Mutational analysis of a minibinder against an HVO-0163 HTH domain protein

The binder covers a mostly helical surface of the HVO-0163 N-terminal HTH domain-containing protein from Nitrososphaerota, where leucine, isoleucine, alanine and proline lie among histidines and charged side chains. All structures and effects described here are computed predictions, not measurements, and real binding may differ.

Target sequence: MDRVTQIISVIEKNPGIKFREIMRETGMKNGVLGYYADKLERDGAVKIDRSPGQTRFYPPGIADDDISLIKNLRQETPRQILASLLHHKTLSFSELVLKTQKSPATVSLYLAQIARDNLIESKLVDFKKRYHVKDVEKLQKIIDKYHPGLIERSADHLADTFSSL

Starting 75-residue minibinder: SEESEEDEELRRELIEALEERKKEMSPEEREVAEKMIEKVKKGEISIERVRQLKEEVKTAPPKILYLKFIQEANN

The binder's fourth helix supplies most of the interface, supported by the second and third helices and a loop. Each variant mutates the baseline, meaning the best binder so far.

The first variant, p.Ala60Leu, enlarges a loop alanine that rests against target His87 and hydrogen-bonds to it through the backbone. Computed binding goes down sharply. The binder sits differently and Leu60 has no lasting contact, suggesting that the original arrangement lacks room for leucine.

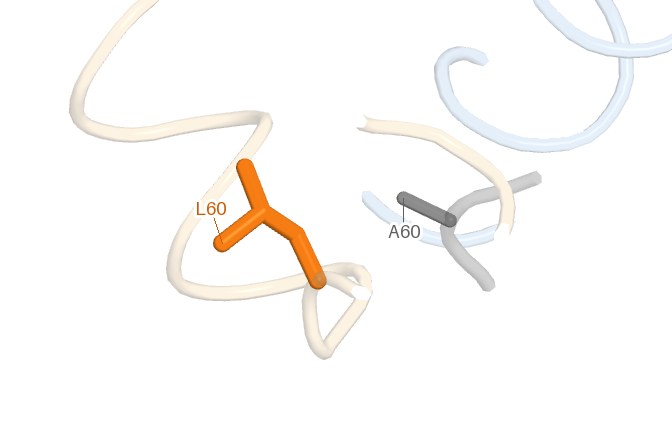
Close-up of p.Ala60Leu, with the old side chain gray and the new one orange; target residues, blue elsewhere, are too distant to be drawn. The close-ups each come from a single predicted structure, whose polar contacts are dashed; the text goes by what most predictions agree on, which may be fewer bonds.

In p.Ile70Val, a fourth-helix residue touching target Ile151 loses one carbon. The variant is superior by the score and becomes the baseline. Val70 still meets Ile151, so the smaller branched side chain may fit this nonpolar contact more comfortably.

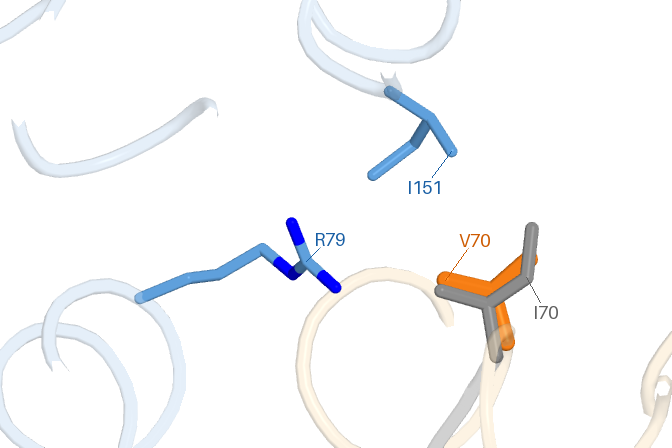
The p.Ile70Val site with target Arg79 and Ile151.

The mutation p.Leu67Gln replaces a fourth-helix leucine lying against target Arg79 and Ile143. It is predicted to be severely damaging. The binder cannot be placed reliably, probably because a polar amide is poorly suited to covering isoleucine and the hydrocarbon stem of arginine.

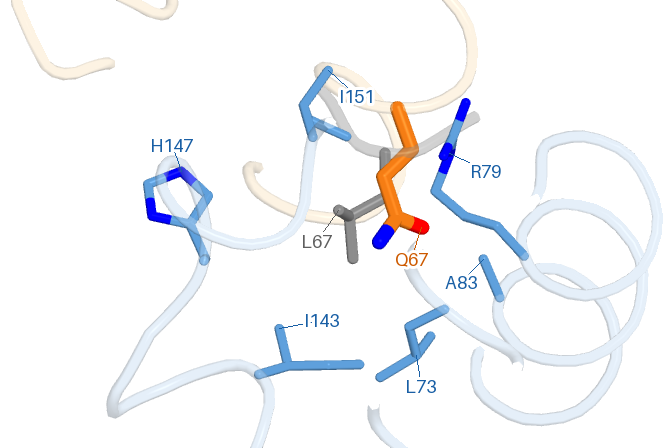
The p.Leu67Gln site with target residues including Arg79 and Ile143.

In p.Thr59Ser/p.Gln71Asn, the original threonine hydrogen-bonds to target His87 and the glutamine contacts target Glu76. The pair is predicted to be tolerated, with no clear change, and the baseline stays. Ser59 keeps the hydrogen bond, consistent with its retained hydroxyl. Asn71 keeps the Glu76 contact and adds a hydrogen bond to target Arg79.

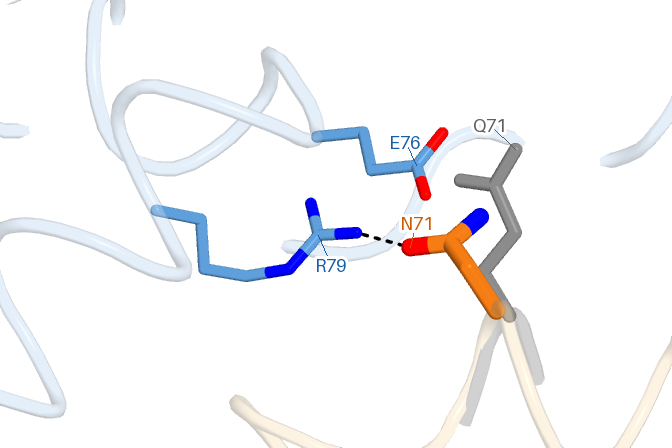
The p.Gln71Asn site with target Glu76 and Arg79.

The variant p.Glu56Asp/p.Gln71Gly shortens a third-helix glutamate that hydrogen-bonds to target His87 and His88 and forms a salt bridge with Lys99. It also removes the side chain facing target Glu76. Computed binding drops steeply, and no dependable arrangement emerges. Aspartate may fall short of its partners, glycine may loosen the helix, or both.

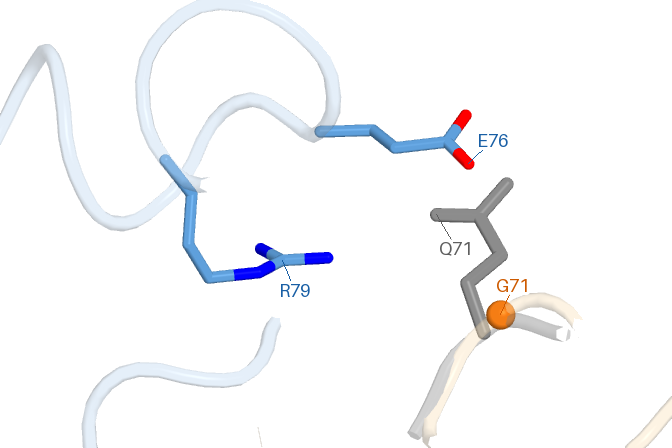
The p.Gln71Gly site with target Glu76 and Arg79.

With p.Lys63Ser, the fourth helix gives up a lysine that lies along target Ile143 and His147 and pairs with Asp144. This variant is far inferior by the score. Its placement is uncertain, plausibly because serine supplies neither the long nonpolar stem nor the positive charge.

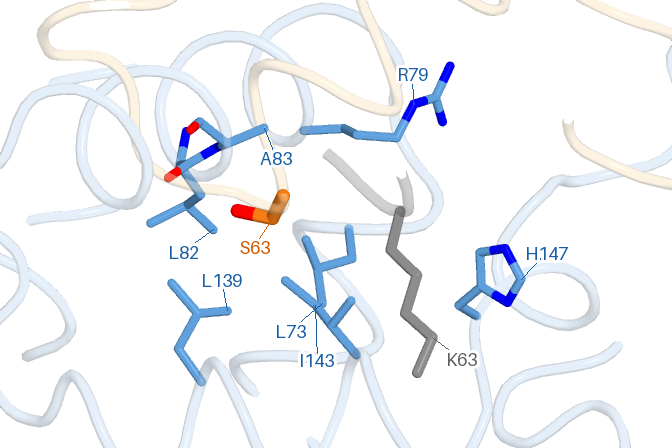
The p.Lys63Ser site with target residues including Ile143 and His147.

In p.Glu28Tyr/p.Glu56Ile, one glutamate originally touches target Pro148 and the other engages His87, His88 and Lys99. The variant is predicted to bind much more weakly and has no well-defined position. Isoleucine cannot reproduce the polar bonds of Glu56, a likely cause, although the tyrosine may contribute.

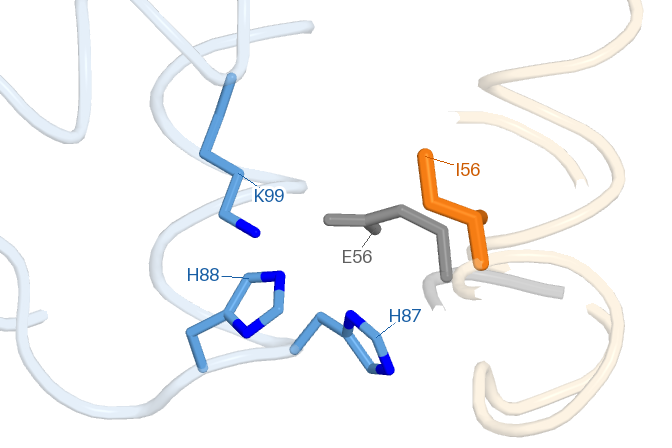
The p.Glu56Ile site with target His87, His88 and Lys99.

The mutation p.Ala60Lys puts a long, charged side chain in place of the alanine beside target His87. Computed binding falls heavily, leaving the interface unresolved. Since leucine and lysine differ in chemistry but fare alike, size is probably the difficulty.

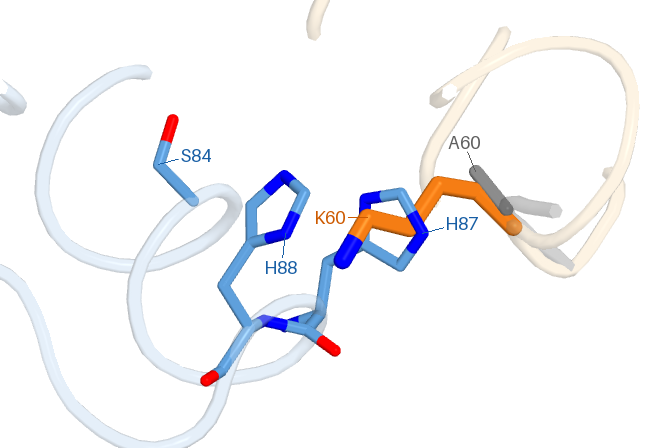
The p.Ala60Lys site with target Ser84, His87 and His88.

The variant p.Glu29His/p.Glu56Ala/p.Ala60Ser/p.Pro61Leu alters the glutamate hydrogen-bonded to target His147, the glutamate paired with target Lys99, and two loop residues beside target His87, which the proline only grazes. The combination is predicted to be highly damaging. No trustworthy contacts remain to interpret, but lost polar bonds or a reshaped loop could be responsible.

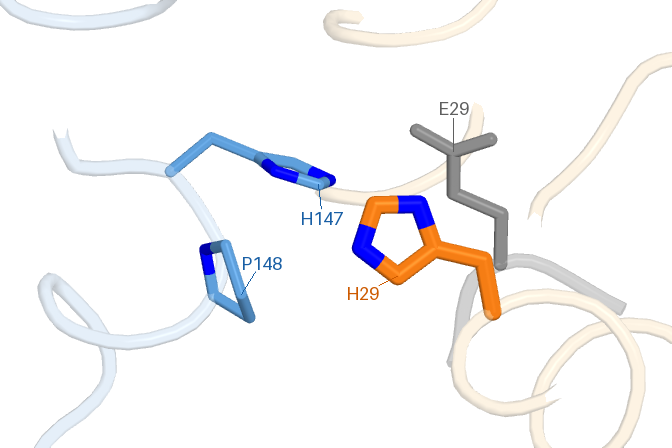
The p.Glu29His site with target His147 and Pro148.

In p.Lys63Ser/p.Lys68Met, the first lysine contacts target Ile143, Asp144 and His147, and the second lies over Ala83 and Ser84. Computed binding goes up, and both mutations enter the baseline. Ser63 touches His147, while Met68 covers Ala83 and makes a backbone hydrogen bond to target Gln80. Binder Arg49 and Gln52 now bond to the backbone of target Lys99, and Glu56 loses its bond to His87. Because p.Lys63Ser alone is strongly unfavorable, methionine makes the difference here, perhaps because an uncharged side chain better suits the surface around Ala83.

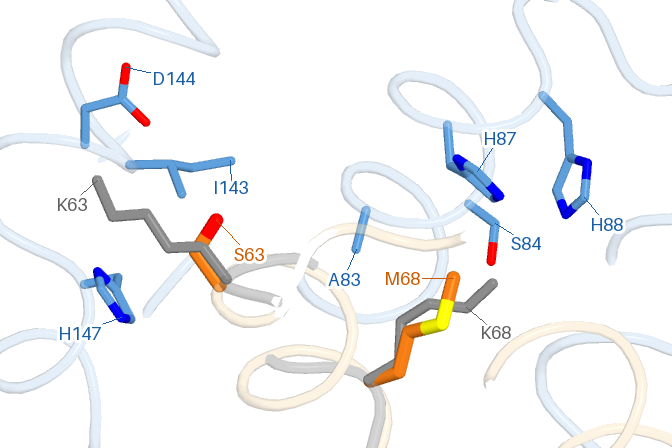
The p.Lys63Ser/p.Lys68Met sites with target residues including Ala83, Ser84, Asp144 and His147.

The variant p.Ser46Tyr/p.Pro61Thr/p.Tyr66Arg/p.Met68Ile changes two loop residues with little or no target contact, the methionine over target Ala83, and a tyrosine spanning target His147, Pro148 and Ile151. It is markedly inferior by the score. The binder shifts, Arg66 forms a salt bridge with target Asp144, and the other new residues make no stable contact. The added charge pair apparently cannot offset the lost nonpolar coverage.

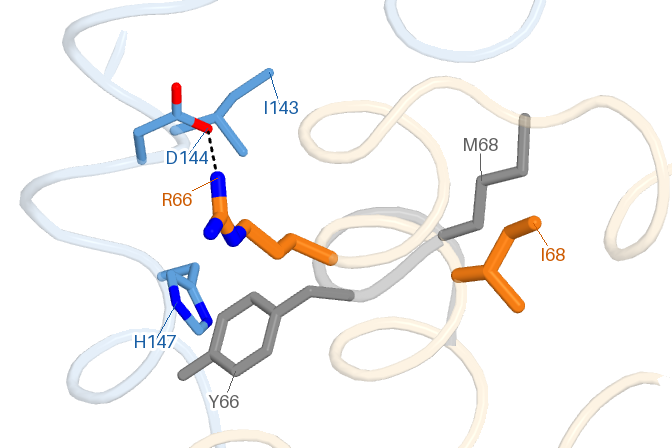
The p.Tyr66Arg/p.Met68Ile sites with target Ile143, Asp144 and His147.

In p.Gln52Leu/p.Gln71Asp, the first glutamine engages target Lys99, while the second touches target Glu76 and, in this baseline, hydrogen-bonds to Arg79. Computed binding is essentially unchanged, and neither mutation is kept. Leu52 meets target Leu98. Asp71 forms a salt bridge with Arg79 but sits near the negative Glu76, so attraction and repulsion may cancel.

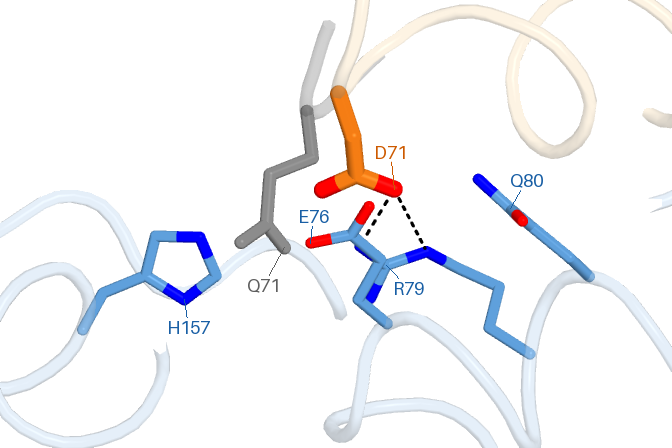
The p.Gln71Asp site with target Glu76, Arg79, Gln80 and His157.

The variant p.Thr59Leu/p.Ala60Trp/p.Leu67Glu/p.Gln71Asp replaces two neighbors of target His87, the leucine against target Arg79 and Ile143, and the glutamine beside Glu76 and Arg79. Far weaker binding is predicted, with no credible placement. Bulk at binder position 60 and charge at position 67 are plausible causes, given the single mutations at those sites.

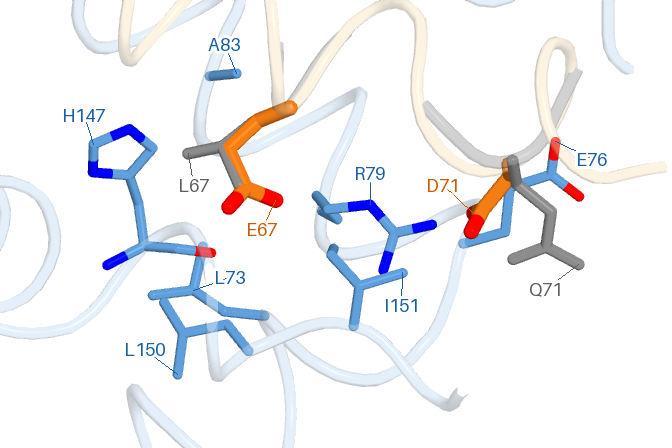
The p.Leu67Glu/p.Gln71Asp sites with target residues including Glu76, Arg79 and Ala83.

In p.Glu56Arg/p.Tyr66Phe/p.Leu67Tyr/p.Glu72Ile, the first three original residues engage target His88 and Lys99, the Pro148 region, and Arg79 and Ile143, respectively. Binder Glu72 only skims target Glu76 and Gln80. Computed binding goes down greatly, and the geometry of the complex is uncertain. Arginine may repel Lys99 and Tyr67 may crowd its site, but the effects cannot be separated.

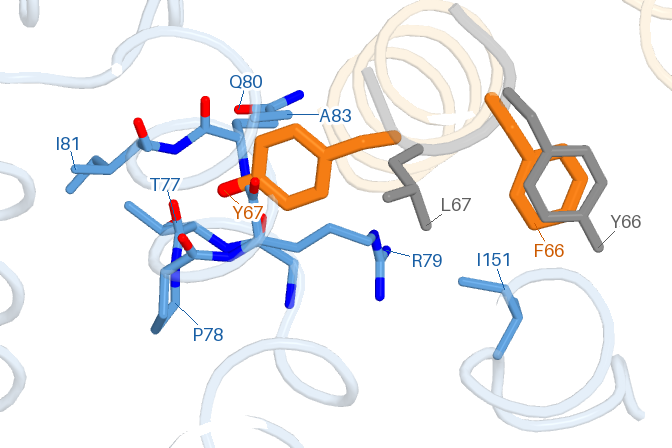
The p.Tyr66Phe/p.Leu67Tyr sites with target residues including Arg79, Ala83 and Ile151.

The variant p.Glu28Pro/p.Arg49Gln/p.Gln52Ile/p.Gln71Asp changes the glutamate against target Pro148, both residues bonded to the backbone of target Lys99, and the glutamine beside target Glu76 and Arg79. It is predicted to bind more tightly and becomes the baseline. Pro28 retains the Pro148 contact, Gln49 disengages, and Ile52 lies across target Leu98, Lys99 and Gln101. Asp71, still near Glu76, pairs with Arg79 and hydrogen-bonds to Gln80. The broader packing and new polar bonds may both help, although no single mutation can be credited.

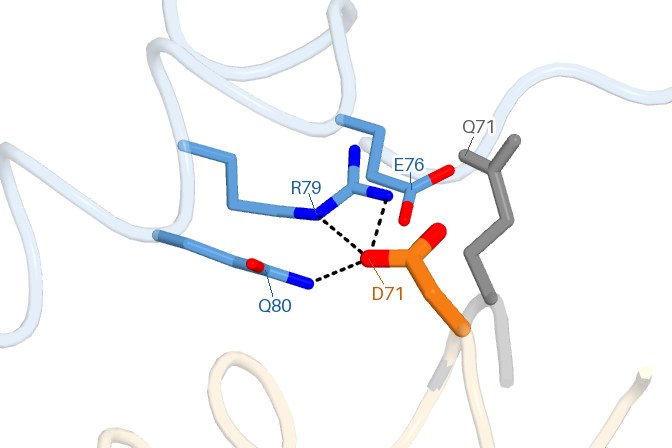
The p.Gln71Asp site with target Glu76, Arg79 and Gln80.

The mutation p.Thr59Glu replaces the third-helix threonine hydrogen-bonded to target His87. The result is inferior by the score. Glu59 only brushes the histidine, suggesting that a short hydroxyl side chain is better placed to make this bond.

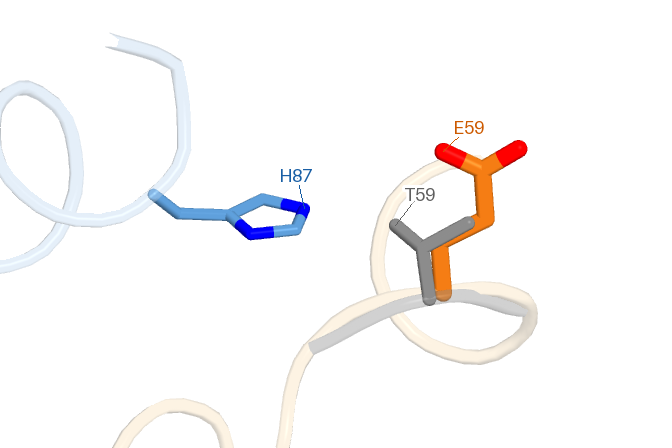
The p.Thr59Glu site with target His87.

In p.Thr59Ser/p.Ser63Pro/p.Asp71Phe/p.Asn74Ser, the original residues respectively bond to target His87, touch His147, engage Arg79 and Gln80, and graze Ile151. The set is predicted to be strongly damaging. The binder shifts, and although Ser59 and Pro63 keep their partners, Phe71 retains only target Glu76 and Ser74 has no persistent contact. Loss of the aspartate's polar bonds is a likely cause, and proline may also disturb the helix.

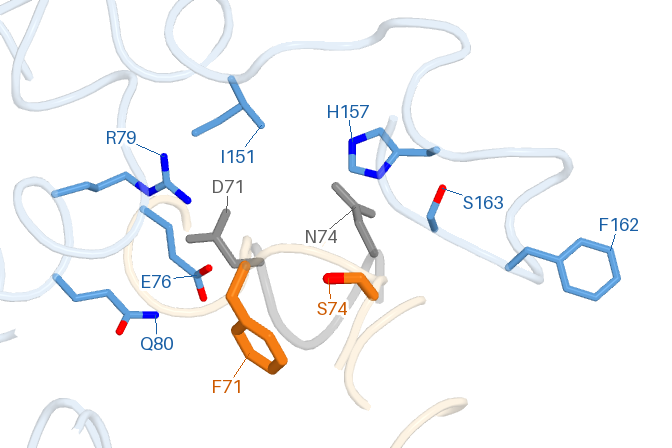
The p.Asp71Phe/p.Asn74Ser sites with target residues including Glu76, Arg79, Gln80 and Ile151.

With p.Glu29Trp, a large aromatic residue replaces the second-helix glutamate that rests on target His147 and hydrogen-bonds to it. Computed binding goes down substantially. Trp29 finds no steady partner, and a new bond from binder Ser63 to target Asp144 apparently does not compensate.

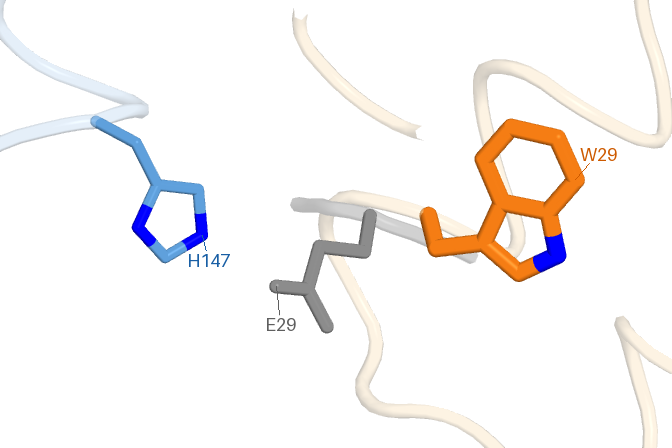
The p.Glu29Trp site with target His147.

The best design overall is p.Glu28Pro/p.Arg49Gln/p.Gln52Ile/p.Lys63Ser/p.Lys68Met/p.Ile70Val/p.Gln71Asp. It is far superior to the starting binder by the score, and its interface is predicted with confidence.

Final sequence: SEESEEDEELRRELIEALEERKKEMSPPEREVAEKMIEKVKKGEISIEQVRILKEEVKTAPPSILYLMFVDEANN

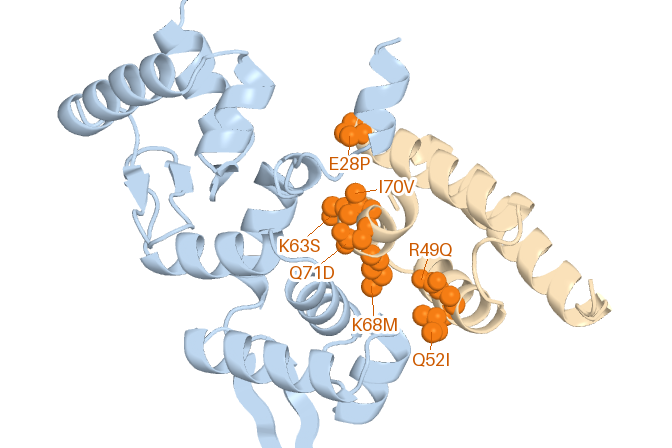
The final complex, with the target pale blue, the binder pale orange and the side chains that differ from the start as orange spheres.

The predictions favor a largely nonpolar face on the binder's fourth helix: Leu67 against target Arg79 and Ile143, Tyr66 across His147, Pro148 and Ile151, Val70 on Ile151, Ile64 on Leu86, and Met68 over Ala83. Around this face they favor polar bonds, from binder Glu29 to target His147, from a short hydroxyl residue at position 59 to His87, and from Glu56 to His88 and Lys99. Binder Ile52 and Asp71 also appear suitable, although the evidence for them, as for Glu56 and Tyr66, comes from combined mutations. The predictions disfavor bulk at binder position 60, a polar residue at 67, tryptophan at 29, glutamate at 59, and serine at 63 without the accompanying methionine at 68.